The starting design was a 94-residue minibinder against a DUF1905 domain-containing protein from Actinomycetota.

Target sequence: MEHEFEFDAQLRLWDARKSDSWTFADLPTSVADEIADLAEGVARGFGSVRVEVTIGTSTWRTSIFPGATTYVLPVKAAVRRAQGVEAGDVARVRLGLVDV

Starting binder sequence: NNDKVKKYLVLVFISLPDGDEDTIELEVEMTANEAVDLIKKIVEKRIGKSKSLSKFIEEVREEALKKKYVFLTWKDIKGEDETLLMIQIRELPQ

All structures and binding effects are computed estimates that await experimental confirmation.

The binder laid a four-stranded sheet across the target, with Leu9, Leu11, Phe13, Leu84 and Met86 covering an aromatic patch formed by target Trp22, Phe46 and Phe65. Binder residues 19–25 ran along a polar stretch including target Ser48, Arg61, Thr62, Ser63 and Lys76, while binder Glu80 and Glu82 met a target helix. Each variant was compared with the parent sequence, the best design at that point.

## Variant 1: Asp22→Glu

Swapped into the parent sequence, Asp22→Glu boosted predicted binding. Both residues, on strand 2, only grazed target Arg50, but neighbouring binder Glu21 gained a hydrogen bond to target Trp60, suggesting an indirect benefit. The mutation was carried forward.

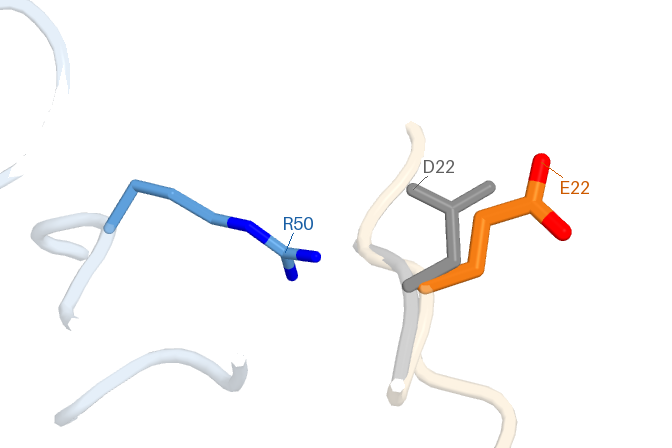
Asp22→Glu beside target Arg50, with the old side chain in gray, the new one in orange and target residues in blue. The close-ups each come from a single predicted structure, whose polar contacts are dashed; the description keeps to bonds found in a majority of the models.

## Variant 2: Asp20→Met

The Asp20→Met mutation severely compromised predicted affinity and was dropped. The loop aspartate had rested against target Arg61 and hydrogen-bonded to its backbone, whereas nonpolar methionine found no stable partner. Neighbouring hydrogen bonds to target Arg50, Trp60 and Lys76 also vanished, suggesting that aspartate organized the loop.

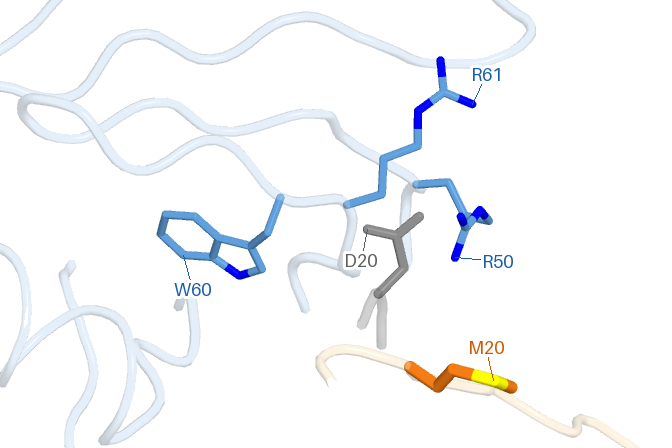
Asp20→Met with target Arg50, Trp60 and Arg61.

## Variant 3: Leu85→His

With Leu85→His present, the binder's hold was predicted to loosen, so leucine stayed. Either residue on strand 4 merely brushed target Trp22, yet binder Glu21 lost its salt bridge to target Lys76, and binder Glu80 its packing against target Arg81. The polar ring may have disturbed the binder's own fold.

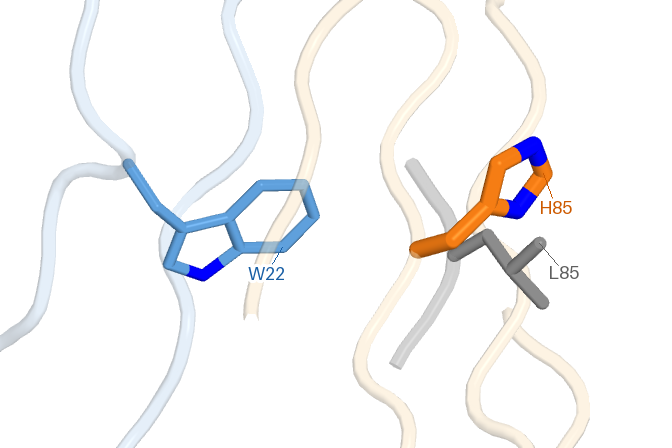
Leu85→His near target Trp22.

## Variant 4: Glu25→Lys

With Glu25→Lys in place, modelled binding was weaker than for the parent sequence, which was retained. Lysine preserved the hydrogen bond from strand 2 to target Ser48 and added one to its backbone. The reversed charge may nevertheless have suited this arginine-rich surface poorly.

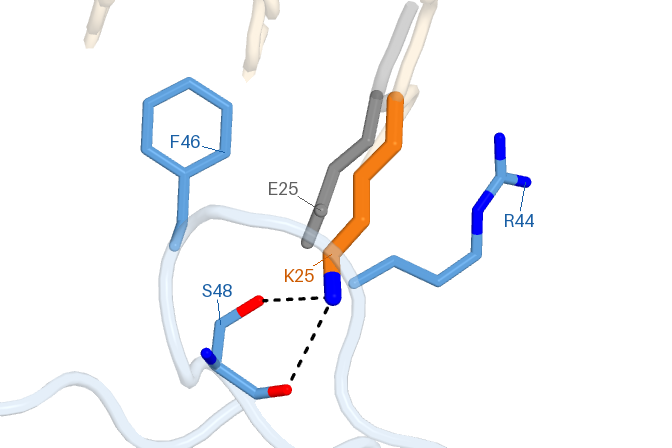
Glu25→Lys with target Arg44, Phe46 and Ser48.

## Variant 5: Glu25→Gln

The binder was changed by Glu25→Gln, and a large predicted impairment followed. Glutamine also bonded to target Ser48 and its backbone, but strand 1 lost packing against target Gly45 and Phe46, and binder Asp20 lost its bond to target Arg61. Glutamate was kept, its charge apparently supplying something that hydrogen bonding alone could not.

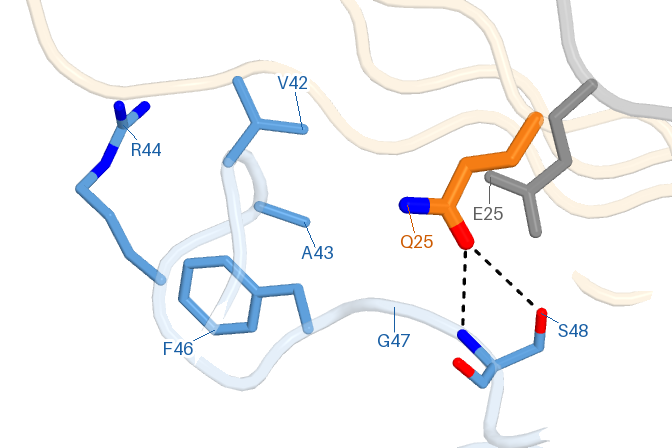
Glu25→Gln alongside target residues Val42 to Ser48.

## Variant 6: Ile89→Val

Introduced into the parent sequence, Ile89→Val impaired computed binding and was discarded. Isoleucine on strand 4 had only skimmed target Phe46, and the shorter valine made no lasting contact. So small a loss did not readily explain the result.

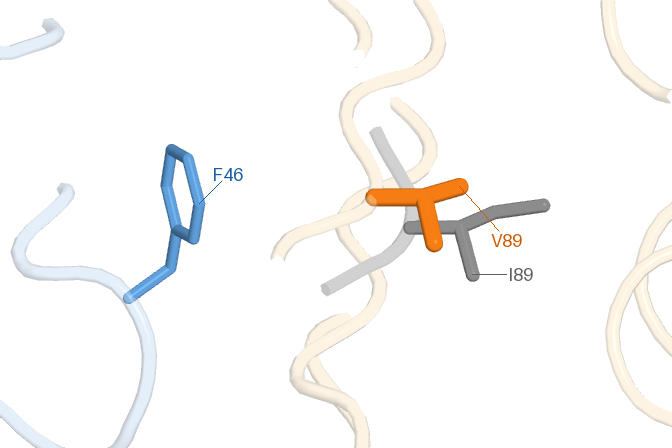
Ile89→Val near target Phe46.

## Variant 7: Glu80→Asp

The Glu80→Asp mutation left predicted affinity about level and was not adopted. The shorter loop residue kept the backbone hydrogen bond and packing with target Arg81 but lost the salt bridge. A new bridge from binder Glu82 to target Arg80 also appeared.

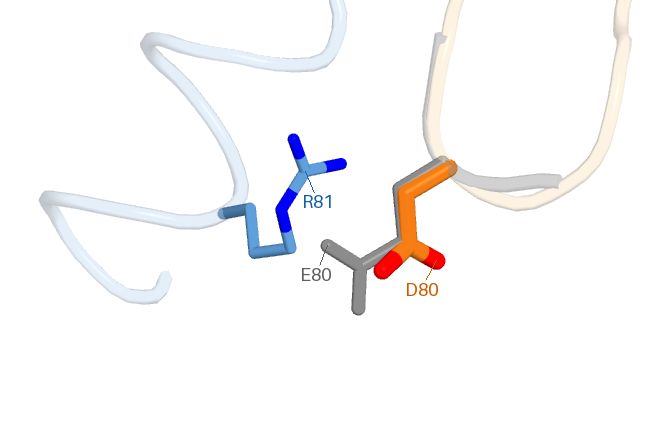
Glu80→Asp beside target Arg81.

## Variant 8: Leu9→Glu

Provided Leu9→Glu was present, the binder's hold was expected to tighten. Glutamate on strand 1 lay against target Gly45 and Phe46 as leucine had, and added a hydrogen bond to the Gly45 backbone, as did binder Arg90. Its polar tip probably suited this exposed loop. Binder Thr73 also reached target Trp14, and binder Glu82 paired with target Arg80. The mutation was carried forward.

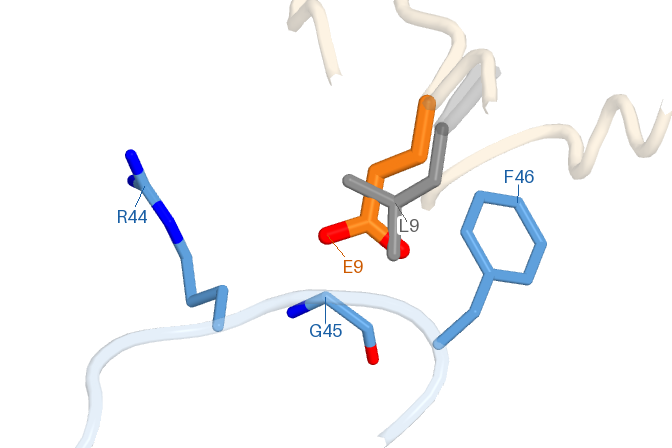
Leu9→Glu with target Arg44, Gly45 and Phe46.

## Variant 9: Leu84→Tyr

With Leu84→Tyr in place, predicted binding was about the same as for the parent sequence, and leucine stayed. Tyrosine on strand 4 still covered target Trp22, and additionally touched target Lys76 and bonded to the Ala77 backbone. These gains were perhaps cancelled as binder Glu82 lost its own bond there and salt bridges to target Lys76 and Arg80 broke.

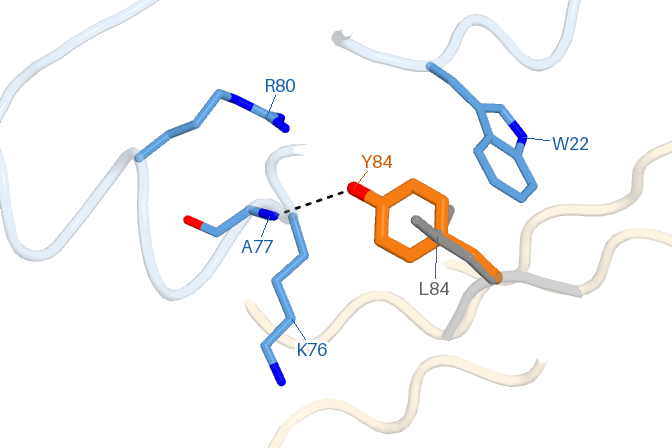
Leu84→Tyr among target Trp22, Lys76, Ala77 and Arg80.

## Variant 10: Glu21→Tyr

The binder received Glu21→Tyr, and computed binding fell sharply. The loop glutamate had hydrogen-bonded to target Arg50, Trp60, Arg61 and Thr62 and formed a salt bridge with target Lys76. Tyrosine merely leaned on target Arg61 and Thr62, probably too bulky for this network and lacking its charge. It was rejected.

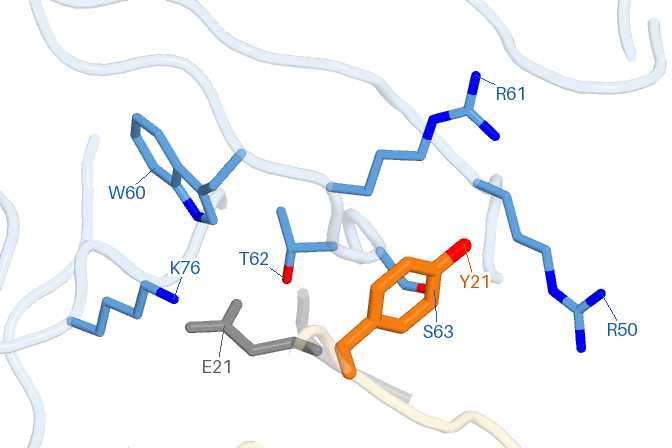
Glu21→Tyr with target Arg50, Trp60 to Ser63, and Lys76.

## Variant 11: Asp20→Trp

Swapped into the parent sequence, Asp20→Trp greatly impaired modelled binding and was dropped. Like methionine, tryptophan gave up the contacts with target Arg61 without replacing them. Binder Glu21 lost hydrogen bonds to target Arg50, Trp60 and Arg61, again implying that the small, polar aspartate positioned its neighbour.

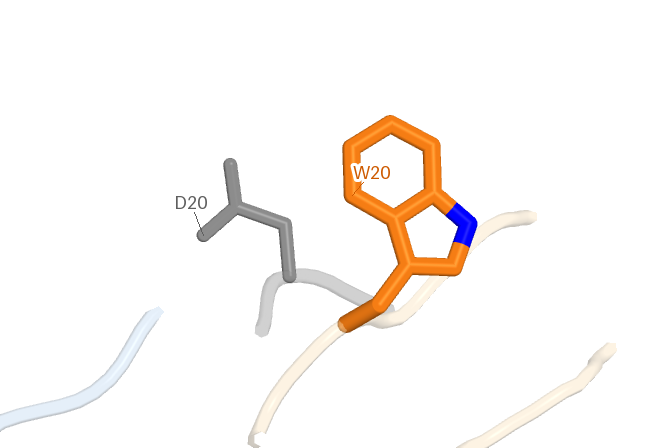
Asp20→Trp, with the old binder overlaid on the new pose and no target residue close enough to draw.

## Variant 12: Glu80→Ala

The Glu80→Ala mutation spared predicted affinity but was not carried forward. Alanine retained only the backbone hydrogen bond to target Arg81, losing the packing and salt bridge, and binder Glu82 lost its bridge to target Arg80. These side-chain interactions therefore appeared dispensable.

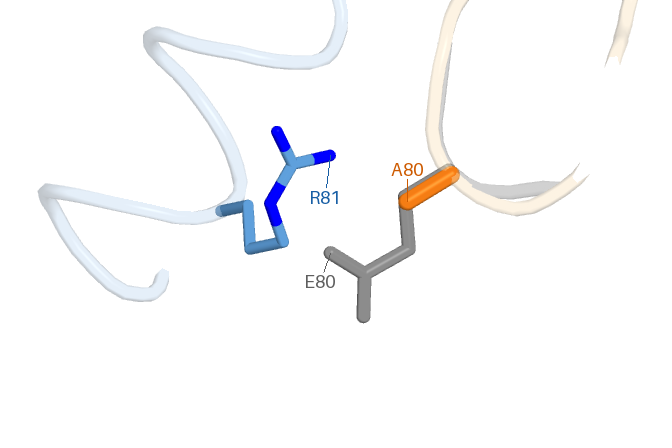
Glu80→Ala beside target Arg81.

## Variant 13: Glu9→Pro

Once Glu9→Pro was present, the binder's hold was predicted to loosen markedly, so glutamate stayed. Proline still touched target Gly45 and Phe46 but lost the hydrogen bond, and binder residues 20 and 21 shed contacts with target Arg61 and Arg50. Lacking a backbone amide hydrogen, proline may have distorted strand 1 and shifted the pose.

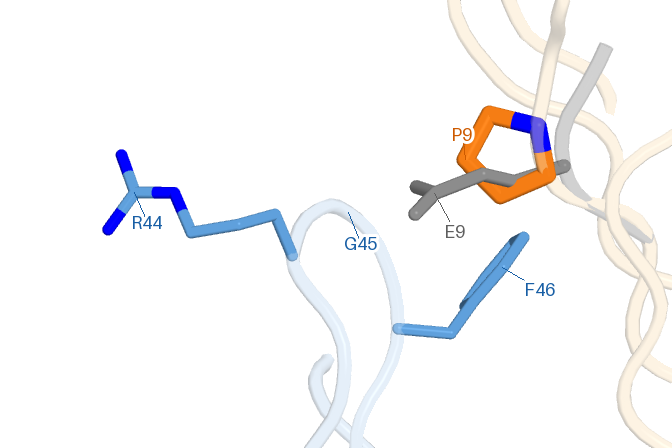
Glu9→Pro with target Arg44, Gly45 and Phe46, the old binder overlaid on the new pose.

## Variant 14: Glu25→Lys

With Glu25→Lys placed in a parent sequence now carrying Glu9, computed binding was again weaker, and lysine was discarded. This time it lay against target Gly45 instead of bonding to target Ser48, while binder Arg90 lost its bond to Gly45 and binder Thr73 left target Trp14. The result again suggested a preference for negative charge.

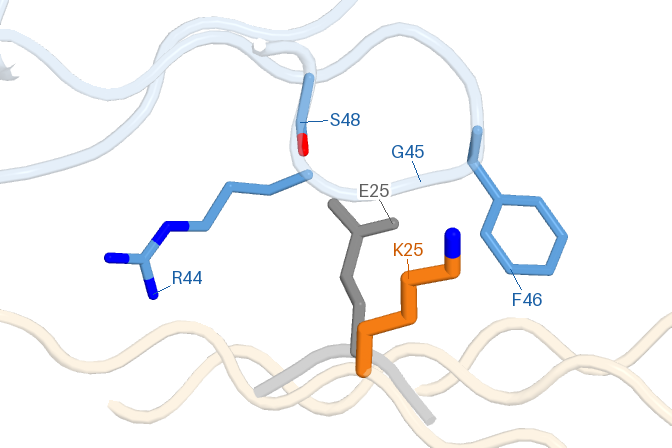
Glu25→Lys with target Arg44, Gly45, Phe46 and Ser48.

## Variant 15: Leu85→Trp

The binder was changed by Leu85→Trp, and a severe predicted impairment followed. Contact with target Trp22 remained marginal, but interactions with target Lys76, Ala77 and Arg81 were lost elsewhere. As with histidine, the ring may have fitted poorly within the binder itself. Leucine was retained.

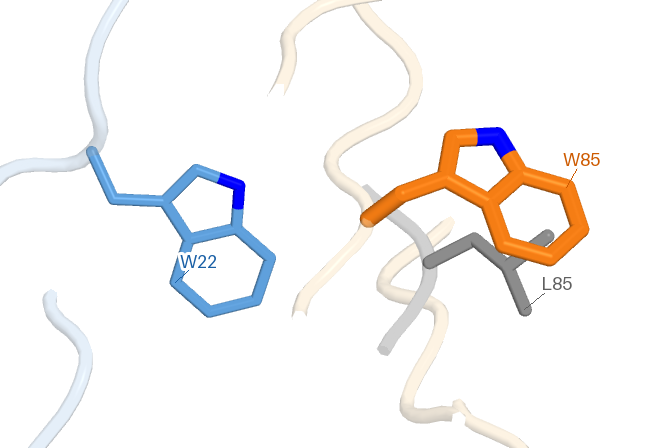
Leu85→Trp near target Trp22.

## Variant 16: Thr23→Phe

Introduced into the parent sequence, Thr23→Phe strongly impaired predicted binding and was rejected. Phenylalanine on strand 2 traded a hydrogen bond to target Ser63 for packing against target Thr62, Ser63 and Phe65. Its bulk probably displaced the adjoining binder loop, which lost contacts with target Arg50 and Arg61.

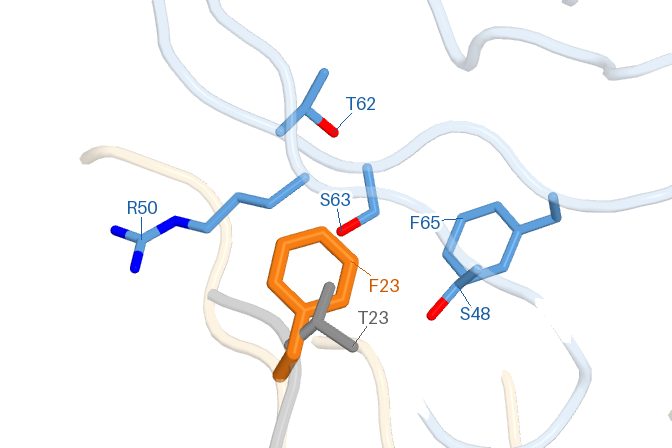
Thr23→Phe among target Ser48, Arg50, Thr62, Ser63 and Phe65.

## Variant 17: Glu21→Asp

The Glu21→Asp mutation boosted predicted affinity and was carried forward. Aspartate kept the hydrogen bonds to target Arg50, Arg61 and Thr62 and the salt bridge to target Lys76, while giving up the bond to target Trp60 and packing against Lys76. No new contact explained the gain, although a shorter acid may be easier to hold in place.

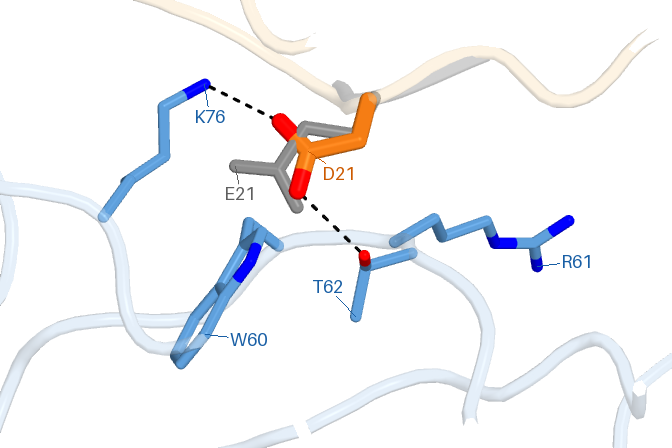
Glu21→Asp with target Trp60, Arg61, Thr62 and Lys76.

## Variant 18: Tyr69→Phe

With Tyr69→Phe present, the binder's grip was expected to stay much the same, and tyrosine remained. Either ring on strand 3 rested against target Phe46, suggesting that the hydroxyl contributed little.

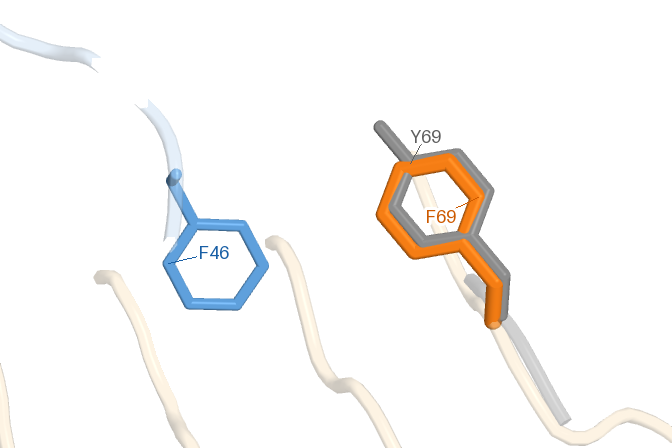
Tyr69→Phe beside target Phe46.

## Variant 19: Gln88→Thr

With Gln88→Thr in place, modelled binding roughly matched that of the parent sequence, which was kept. Threonine on strand 4 maintained the contact with target Phe46, so a long side chain seemed unnecessary. Binder Tyr69 lost contact with that ring, while binder Glu9 gained packing against target Gly45.

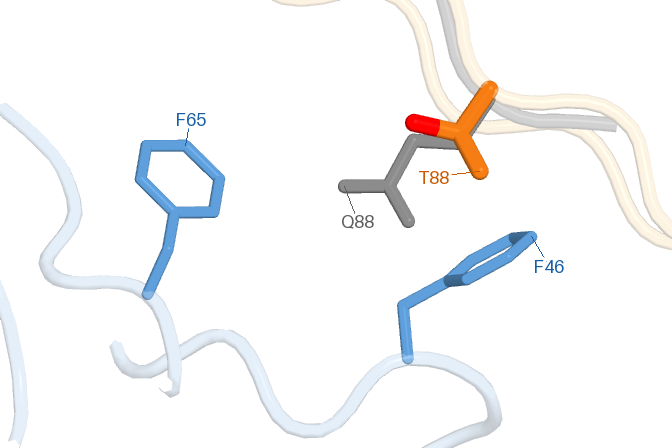
Gln88→Thr with target Phe46 and Phe65.

## Final design and target preferences

The best design carried Leu9→Glu + Glu21→Asp + Asp22→Glu and was predicted to bind far better than the starting design.

Final binder sequence: NNDKVKKYEVLVFISLPDGDDETIELEVEMTANEAVDLIKKIVEKRIGKSKSLSKFIEEVREEALKKKYVFLTWKDIKGEDETLLMIQIRELPQ

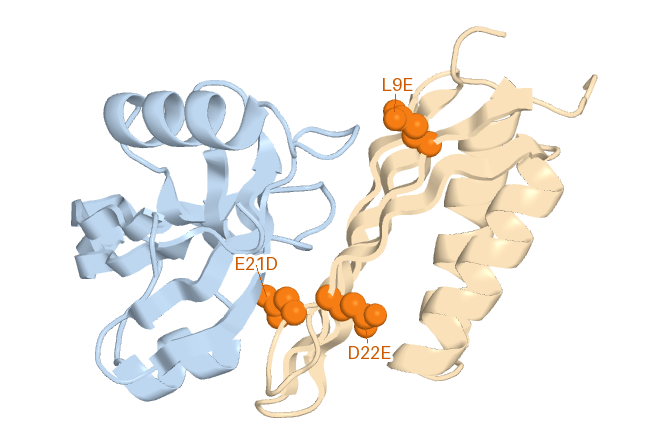
The final complex, with the target in pale blue, the binder in pale orange and side chains that differ from the start as orange spheres.

The predictions favored a sheet with a hydrophobic face and an acidic edge. Binder Leu11, Phe13, Leu84 and Met86 covered target Trp22, Phe46 and Phe65, although of these only position 84 was varied. Short acids were preferred at binder positions 20 and 21, against target Arg61, Thr62 and Lys76. Threonine at 23 and glutamate at 25 supplied hydrogen bonds to target Ser63 and Ser48, and glutamate was also favored at 22 and at 9, beside the target's Gly45–Phe46 loop.

The predictions disfavored large nonpolar or aromatic side chains at binder positions 20, 21 and 23, loss of negative charge at 25, and proline at 9. They also penalized rings in place of binder Leu85 and shortening of Ile89, although both scarcely met the target. Binder positions 69, 80, 84 and 88 tolerated the mutations tried, with no predicted gain.